A binder at this site had to satisfy two kinds of chemistry at once. Hydrophobic side chains on the target's strands lay beside loops rich in histidines, charges and backbone groups, so it needed to cover greasy surface without stranding polar atoms. The target was a bacterial glycosyl hydrolase family 32 N-terminal domain-containing protein, and the binder was a nanobody. Every structure and binding outcome here was a prediction from a modelled interface, not a measurement.

The target sequence: MISWARYEGNPVVKVRPGGYDAEFCSDGKVFRDGDHWVMIYFGVGQGGAHIMAAFSRDLLHWTSHPEPLYKAGGHPRGLDKTYAHKVSLVYDPARDTLFMYYCAVGDQGRGICLLTDKPVPALHGGP

The starting nanobody: QVQLQESGGGSVQAGGSLRLSCVASGSTSNILSLDWYRQAPGKQRELVAGILSNGLTLYGDFVKGRFTISRDNAKNTVYLQMDSLKPEDTAVYYCAAFVEISPSRGEMYWGHGTQVTVSS

Here is the predicted structure of the unmutated complex.
Amino acid sequence: MISWARYEGNPVVKVRPGGYDAEFCSDGKVFRDGDHWVMIYFGVGQGGAHIMAAFSRDLLHWTSHPEPLYKAGGHPRGLDKTYAHKVSLVYDPARDTLFMYYCAVGDQGRGICLLTDKPVPALHGGP
Amino acid sequence: QVQLQESGGGSVQAGGSLRLSCVASGSTSNILSLDWYRQAPGKQRELVAGILSNGLTLYGDFVKGRFTISRDNAKNTVYLQMDSLKPEDTAVYYCAAFVEISPSRGEMYWGHGTQVTVSS
Repeated sequence: MISWARYEGNPVVKVRPGGYDAEFCSDGKVFRDGDHWVMIYFGVGQGGAHIMAAFSRDLLHWTSHPEPLYKAGGHPRGLDKTYAHKVSLVYDPARDTLFMYYCAVGDQGRGICLLTDKPVPALHGGP
Repeated sequence: QVQLQESGGGSVQAGGSLRLSCVASGSTSNILSLDWYRQAPGKQRELVAGILSNGLTLYGDFVKGRFTISRDNAKNTVYLQMDSLKPEDTAVYYCAAFVEISPSRGEMYWGHGTQVTVSS
């Protein structure tokens, strides 16, 4: 059986009035990168839901960047017009490429979209 | 204290290119990101691009693939390659460092700015 202890400093990432995460912060995913830990999370605030980043040296104290890593509305076909949130990030060593999947909400409904840090050829069907 | 020195600004015709540089010096170990912002007369300062300590990048809405941020870690230098410049890109461009000043607290430090002027 795992016994859990509650951290007294919760919540570890707080909303910031007037910003892109002013209404709430959600769905934090943490990974180590060099001398820091990075949390990718989504914030709700100005213009919808946005993908945000925060930093920590000790996994307890987090400093959020004031700007989104990716703002809602960035997709040219409007797929994420309202929300870009609920990120899953994976590194593909074969391509040396980060894949960032996210839930996109726009006028056409909801779907899963992908951003990568290097270009990846689109899948092209049949003759 | 971190100090930021911009260079590379100037005048260019529409459709042209410029490359801005920003060198960070002083207390650089707590830099979480190095960013570029811009401010045109009568407008609010707005994000152009940023590069986080882990190498992830962020871009302002108006960039639309025309600008590329990159970093030389050995020199604590960030670059902004600006292509397909338009007259509306005319502004003072500021380098900014987002610095962890204490646990859970960050602060922006600003350079003096470099003027970019794009003529028709």

Numbering ran sequentially along each chain, without an antibody scheme. Initially, the binder's CDR1 reached the target's Arg57, Phe55 and His65, CDR2 lay over Phe55 and Leu69, and CDR3 followed the loop from His61 to Pro66. Each mutant was built from, and compared with, the best design so far.

The first replacement, Glu100Gln in CDR3, had essentially no predicted effect on binding. Removing the charge cost a salt bridge to the target's Arg57. The binder's Ser104 also lost its hydrogen bonds, while Pro103 gained one to the target's Thr63. The bridge seemed dispensable, and the starting design stayed.

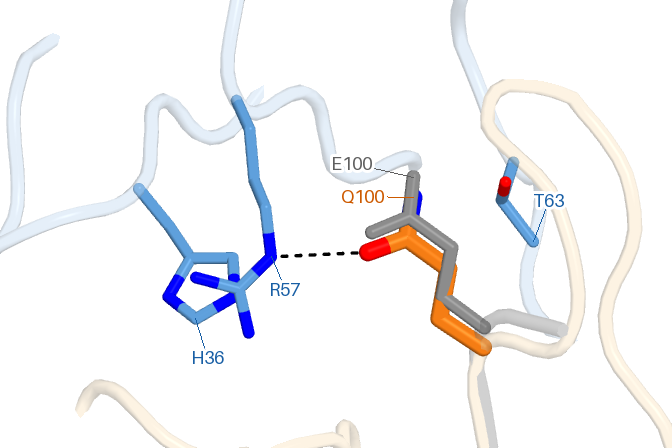
Glu100Gln near the target's His36, Arg57 and Thr63, with the old side chain gray, the new one orange and target residues blue. Dashes in these pictures mark polar contacts in a single prediction; the discussion ignores those that don't recur across predictions.

When Leu32Ser/Phe98Leu was applied, predicted binding weakened. In CDR1, leucine had covered the target's His36, Phe55 and Thr63, whereas serine reached only Phe55. In CDR3, the new leucine picked up Phe55 but lost Ser64 and Pro66, which phenylalanine had covered. Either smaller side chain could have been responsible, and both were dropped.

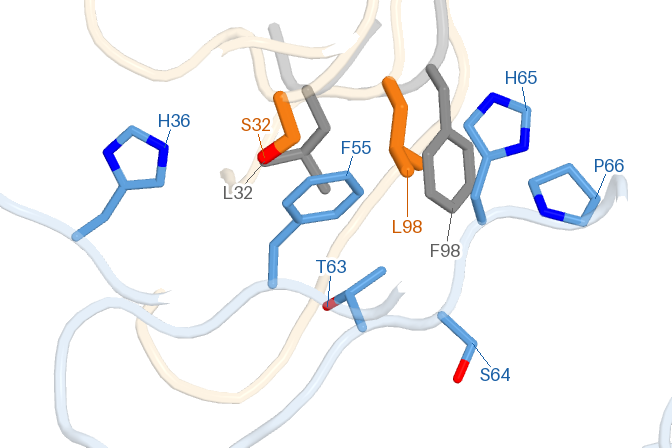
Leu32Ser/Phe98Leu with the target's His36, Phe55 and Thr63 through Pro66.

Following Ser104Gly in CDR3, modelled binding was enhanced. Serine had hydrogen-bonded to the target's Trp62 backbone and to Thr63, while glycine only grazed that loop, so the contacts did not explain the gain. Perhaps glycine let CDR3 bend with less strain. This became the best design so far.

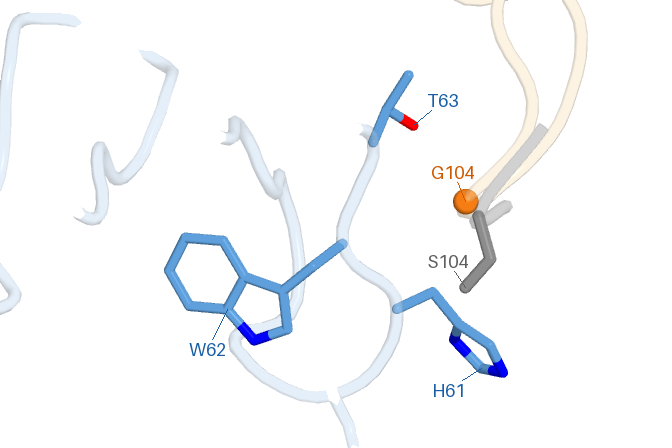
Ser104Gly beside the target's His61, Trp62 and Thr63.

Adding Leu32Asn/Leu52Arg was expected to make binding far weaker. No reliable arrangement of the complex emerged. Both leucines, in CDR1 and CDR2, had rested on the target's Phe55, and polar substitutes plausibly suited that aromatic surface poorly. The pair was discarded.

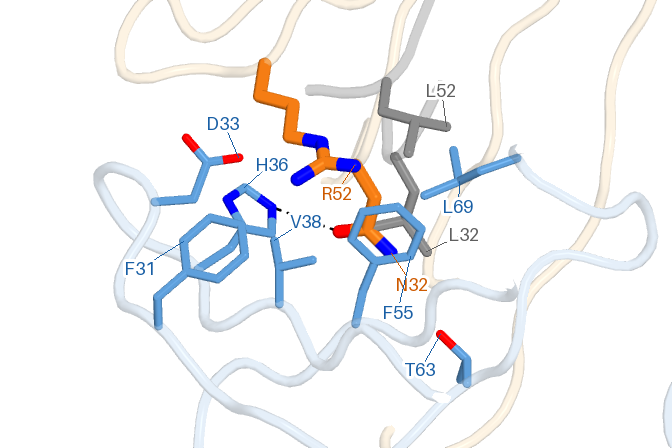
Leu32Asn/Leu52Arg with target residues including His36, Phe55, Thr63 and Leu69.

For Phe98Tyr, the computed effect on binding was negligible. The ring still lay along the target's Thr63 through Pro66, and tyrosine added a hydrogen bond to the Ser64 backbone. That bond may only have repaid the cost of taking a hydroxyl out of water. Phenylalanine stayed.

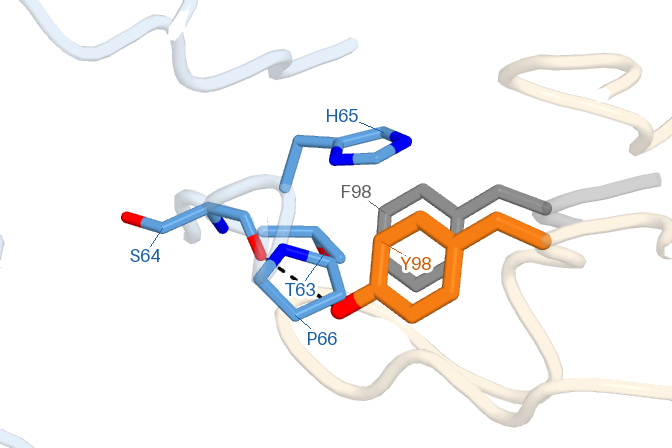
Phe98Tyr against the target's Thr63, Ser64, His65 and Pro66.

With Phe98Asp/Gly104Thr, the predicted interaction weakened sharply, and the binder could not be placed with confidence. Aspartate put a charge where a ring had covered the target's loop, and threonine added a branched side chain near Trp62 and Thr63. Their effects could not be separated, and neither was kept.

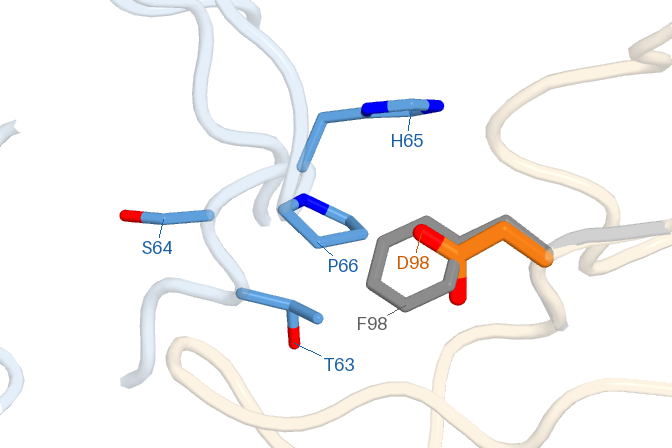
Phe98Asp, laid onto the earlier design's pose, beside the target's Thr63 through Pro66.

After Phe98Asn alone, predicted binding was reduced. Asparagine scarcely reached the target's Ser64, His65 and Pro66, and the binder's Leu32 lost contact with His36. A small amide apparently could not stand in for a broad ring, so it was set aside.

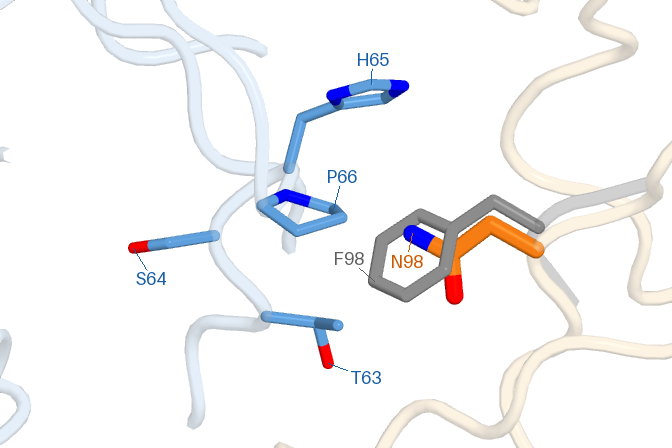
Phe98Asn near the target's Thr63 through Pro66.

Introducing Ser33Ala/Ser53Asn was predicted to make binding tighter. In CDR1, alanine gave up serine's hydrogen bond to the target's His65. In CDR2, asparagine settled against the target's Phe55, which serine had only brushed. That packing may have outweighed the lost bond, though neither replacement was tried alone. Both were carried forward.

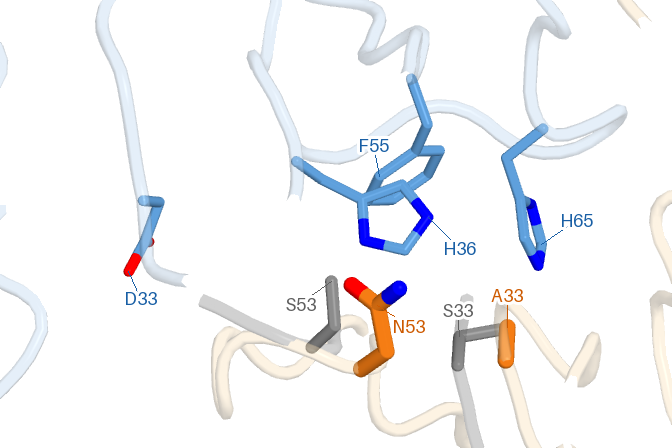
Ser33Ala/Ser53Asn with the target's Asp33, His36, Phe55 and His65.

The predicted effect of Leu56Trp in CDR2 was roughly neutral. Leucine had rested on the target's Leu69, while tryptophan also spread over its Phe31, Val38, Ile40 and Leu98. The contacts left it unclear why covering more hydrophobic surface brought no gain. Leucine was retained.

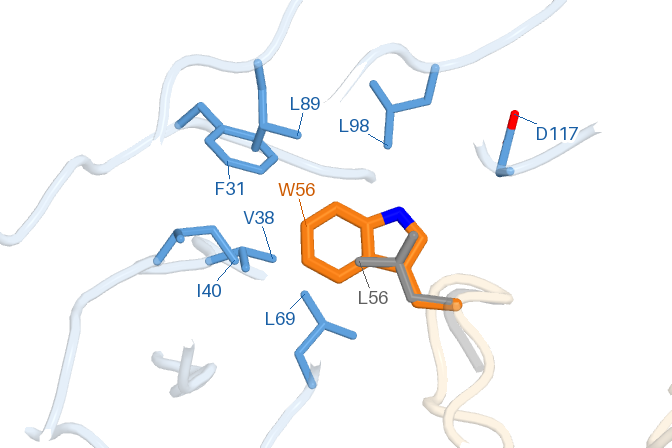
Leu56Trp among target residues including Phe31, Val38, Ile40, Leu69 and Leu98.

When Asn30Asp/Leu56His was introduced, modelled binding weakened. In CDR1, a hydrogen bond to the target's Arg57 became a salt bridge, and in CDR2 histidine touched the target's Leu69 and Leu98. Both looked reasonable, but desolvating a charge or placing a polar ring among leucines may have cost more than it returned. Neither was adopted.

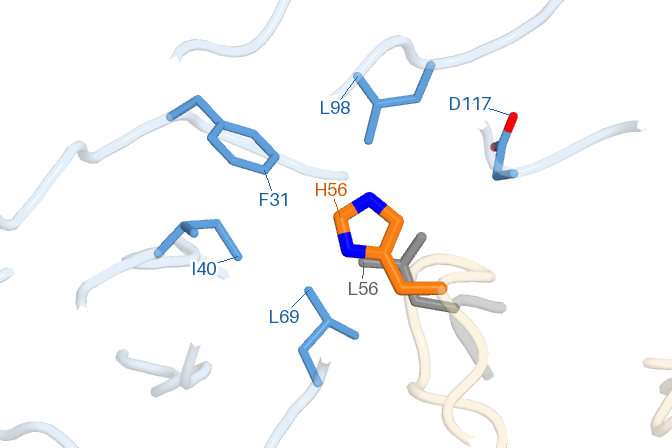
Leu56His near the target's Phe31, Ile40, Leu69, Leu98 and Asp117.

Following Gly104Gln, computed binding was reduced. By now glycine's backbone was hydrogen-bonding to the target's Thr63. Glutamine kept that bond and added packing on His61 and Trp62, but the binder's neighbouring Arg105 lost its own backbone bond to Thr63. Accommodating a side chain probably disturbed CDR3, and glycine stayed.

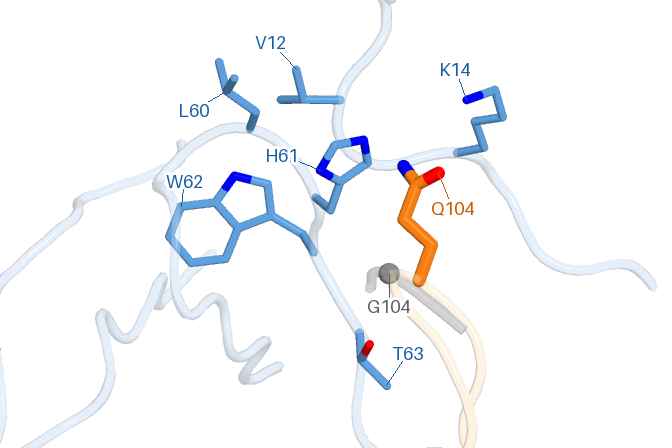
Gly104Gln with target residues including His61, Trp62 and Thr63.

Adding Leu56Asn/Pro103Arg was expected to make binding much weaker. Asparagine largely let go of the target's Leu69. In CDR3, arginine preserved proline's contact with the target's His61 and formed a salt bridge to its Asp58, but the binder's Gly104 lost its bond to Thr63. Lost hydrophobic packing or a loosened loop could each have contributed, and the pair was rejected.

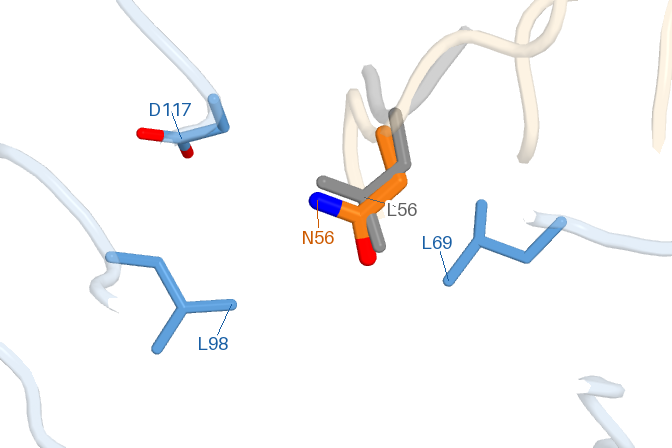
Leu56Asn near the target's Leu69, Leu98 and Asp117.

For Gly106Leu in CDR3, the predicted effect was strongly unfavorable. Glycine had made only glancing contact with the target's Thr63, yet leucine left no dependable model of the complex. The loop may have needed glycine's flexibility or small size, so glycine remained.

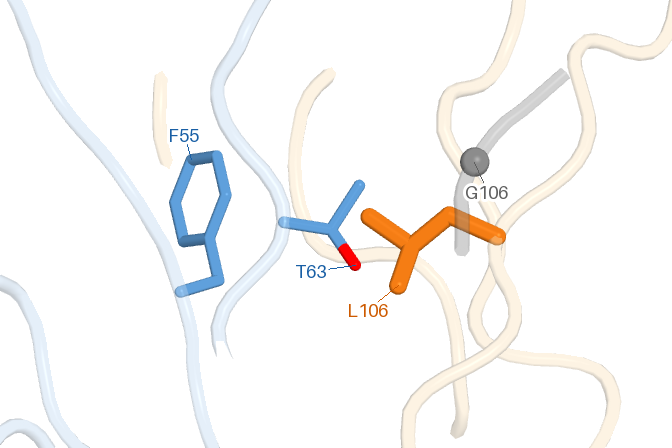
Gly106Leu near the target's Phe55 and Thr63.

With Phe98Tyr/Gly104Leu, predicted binding fell steeply, again without a trustworthy binding geometry. Tyrosine alone had earlier been tolerated against the target's Thr63 through Pro66. Suspicion therefore fell on leucine, whose bulk may have obstructed the backbone's approach to Thr63. This mutant was dropped.

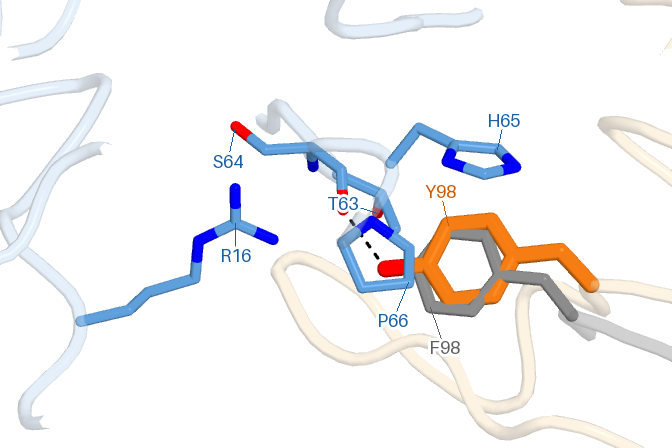
Phe98Tyr with the target's Arg16 and Thr63 through Pro66.

Following Phe98Trp/Met108Tyr, both in CDR3, predicted binding was enhanced. Tryptophan kept the packing along the target's Thr63 through Pro66 and hydrogen-bonded to the Ser64 backbone. Tyrosine took over methionine's contact with Pro66, and the binder's Ala33 now packed on His65. Aromatic rings often fit well against proline, but the credit could not be divided. This became the best design so far.

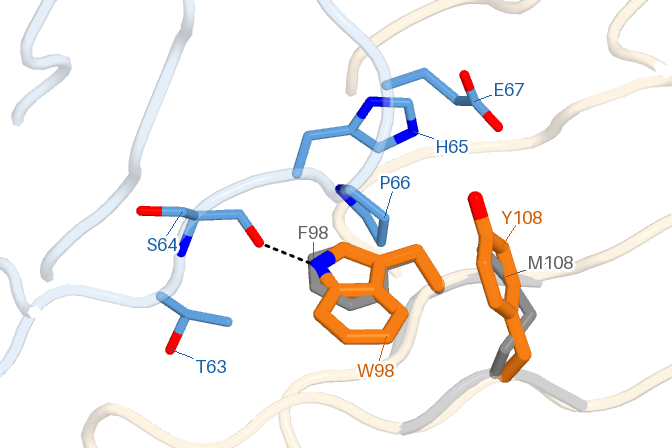
Phe98Trp/Met108Tyr along the target's Thr63 through Glu67.

Adding Asn30Ser/Leu52Arg was predicted to make binding far weaker. Serine lost asparagine's hydrogen bond to the target's Arg57. Arginine left Phe55, keeping His65 and reaching Leu69 and the Glu67 backbone. The binder's Leu32 and Asn53 also lost contact with the target's His36, and Ala33 with His65, suggesting a wider disturbance. Neither replacement was kept.

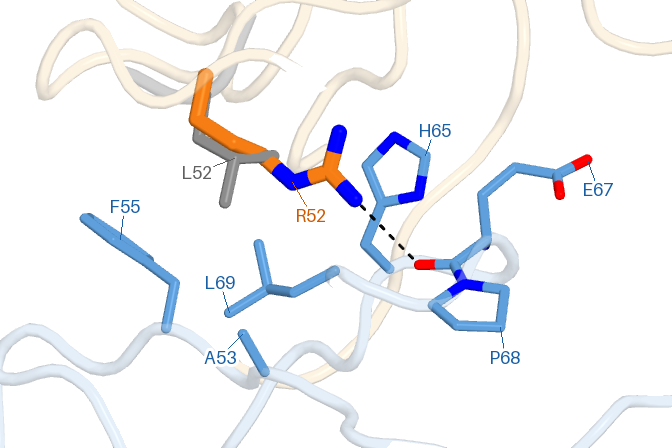
Leu52Arg with target residues including Phe55, His65, Glu67 and Leu69.

The best design overall carried Ser33Ala/Ser53Asn/Phe98Trp/Ser104Gly/Met108Tyr. It had a confidently modelled interface and was predicted to bind far better than the start.

Its sequence: QVQLQESGGGSVQAGGSLRLSCVASGSTSNILALDWYRQAPGKQRELVAGILNNGLTLYGDFVKGRFTISRDNAKNTVYLQMDSLKPEDTAVYYCAAWVEISPGRGEYYWGHGTQVTVSS

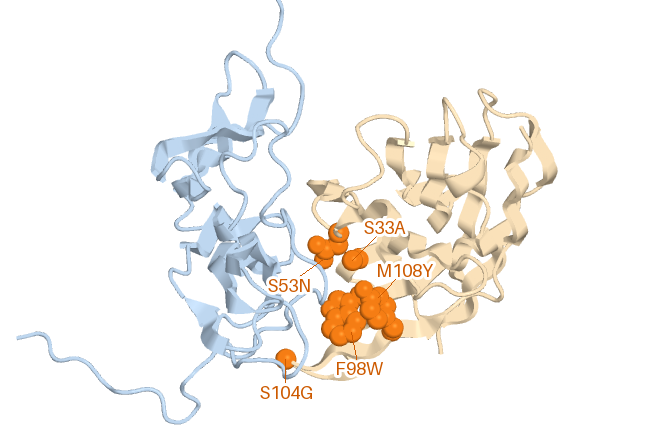
The final complex, with the target pale blue, the binder pale orange and side chains differing from the start as orange spheres.

For this target, the predictions favored an aromatic ring at binder position 98, covering the target's Thr63 through Pro66, with the best design pairing Trp98 with Tyr108. They favored glycine at binder positions 104 and 106, with the CDR3 backbone bonding to Thr63. Leucines at 32 and 52 suited the target's Phe55, and a hydrophobic residue at 56 suited Leu69, although the evidence against polar substitutes came from paired replacements. Ala33 and Asn53 were favored together, near the target's His65 and Phe55 respectively.

The binder also kept polar contacts from Asn30 to the target's Arg57, Asp35 to His65, Tyr37 to Glu67 and Asp61 to Lys71, though none was tested alone. The predictions argued against small polar residues at binder position 98, bulk at 104 or 106, and probably arginine at 52. Extra salt bridges or broader contact did not by themselves improve predicted binding.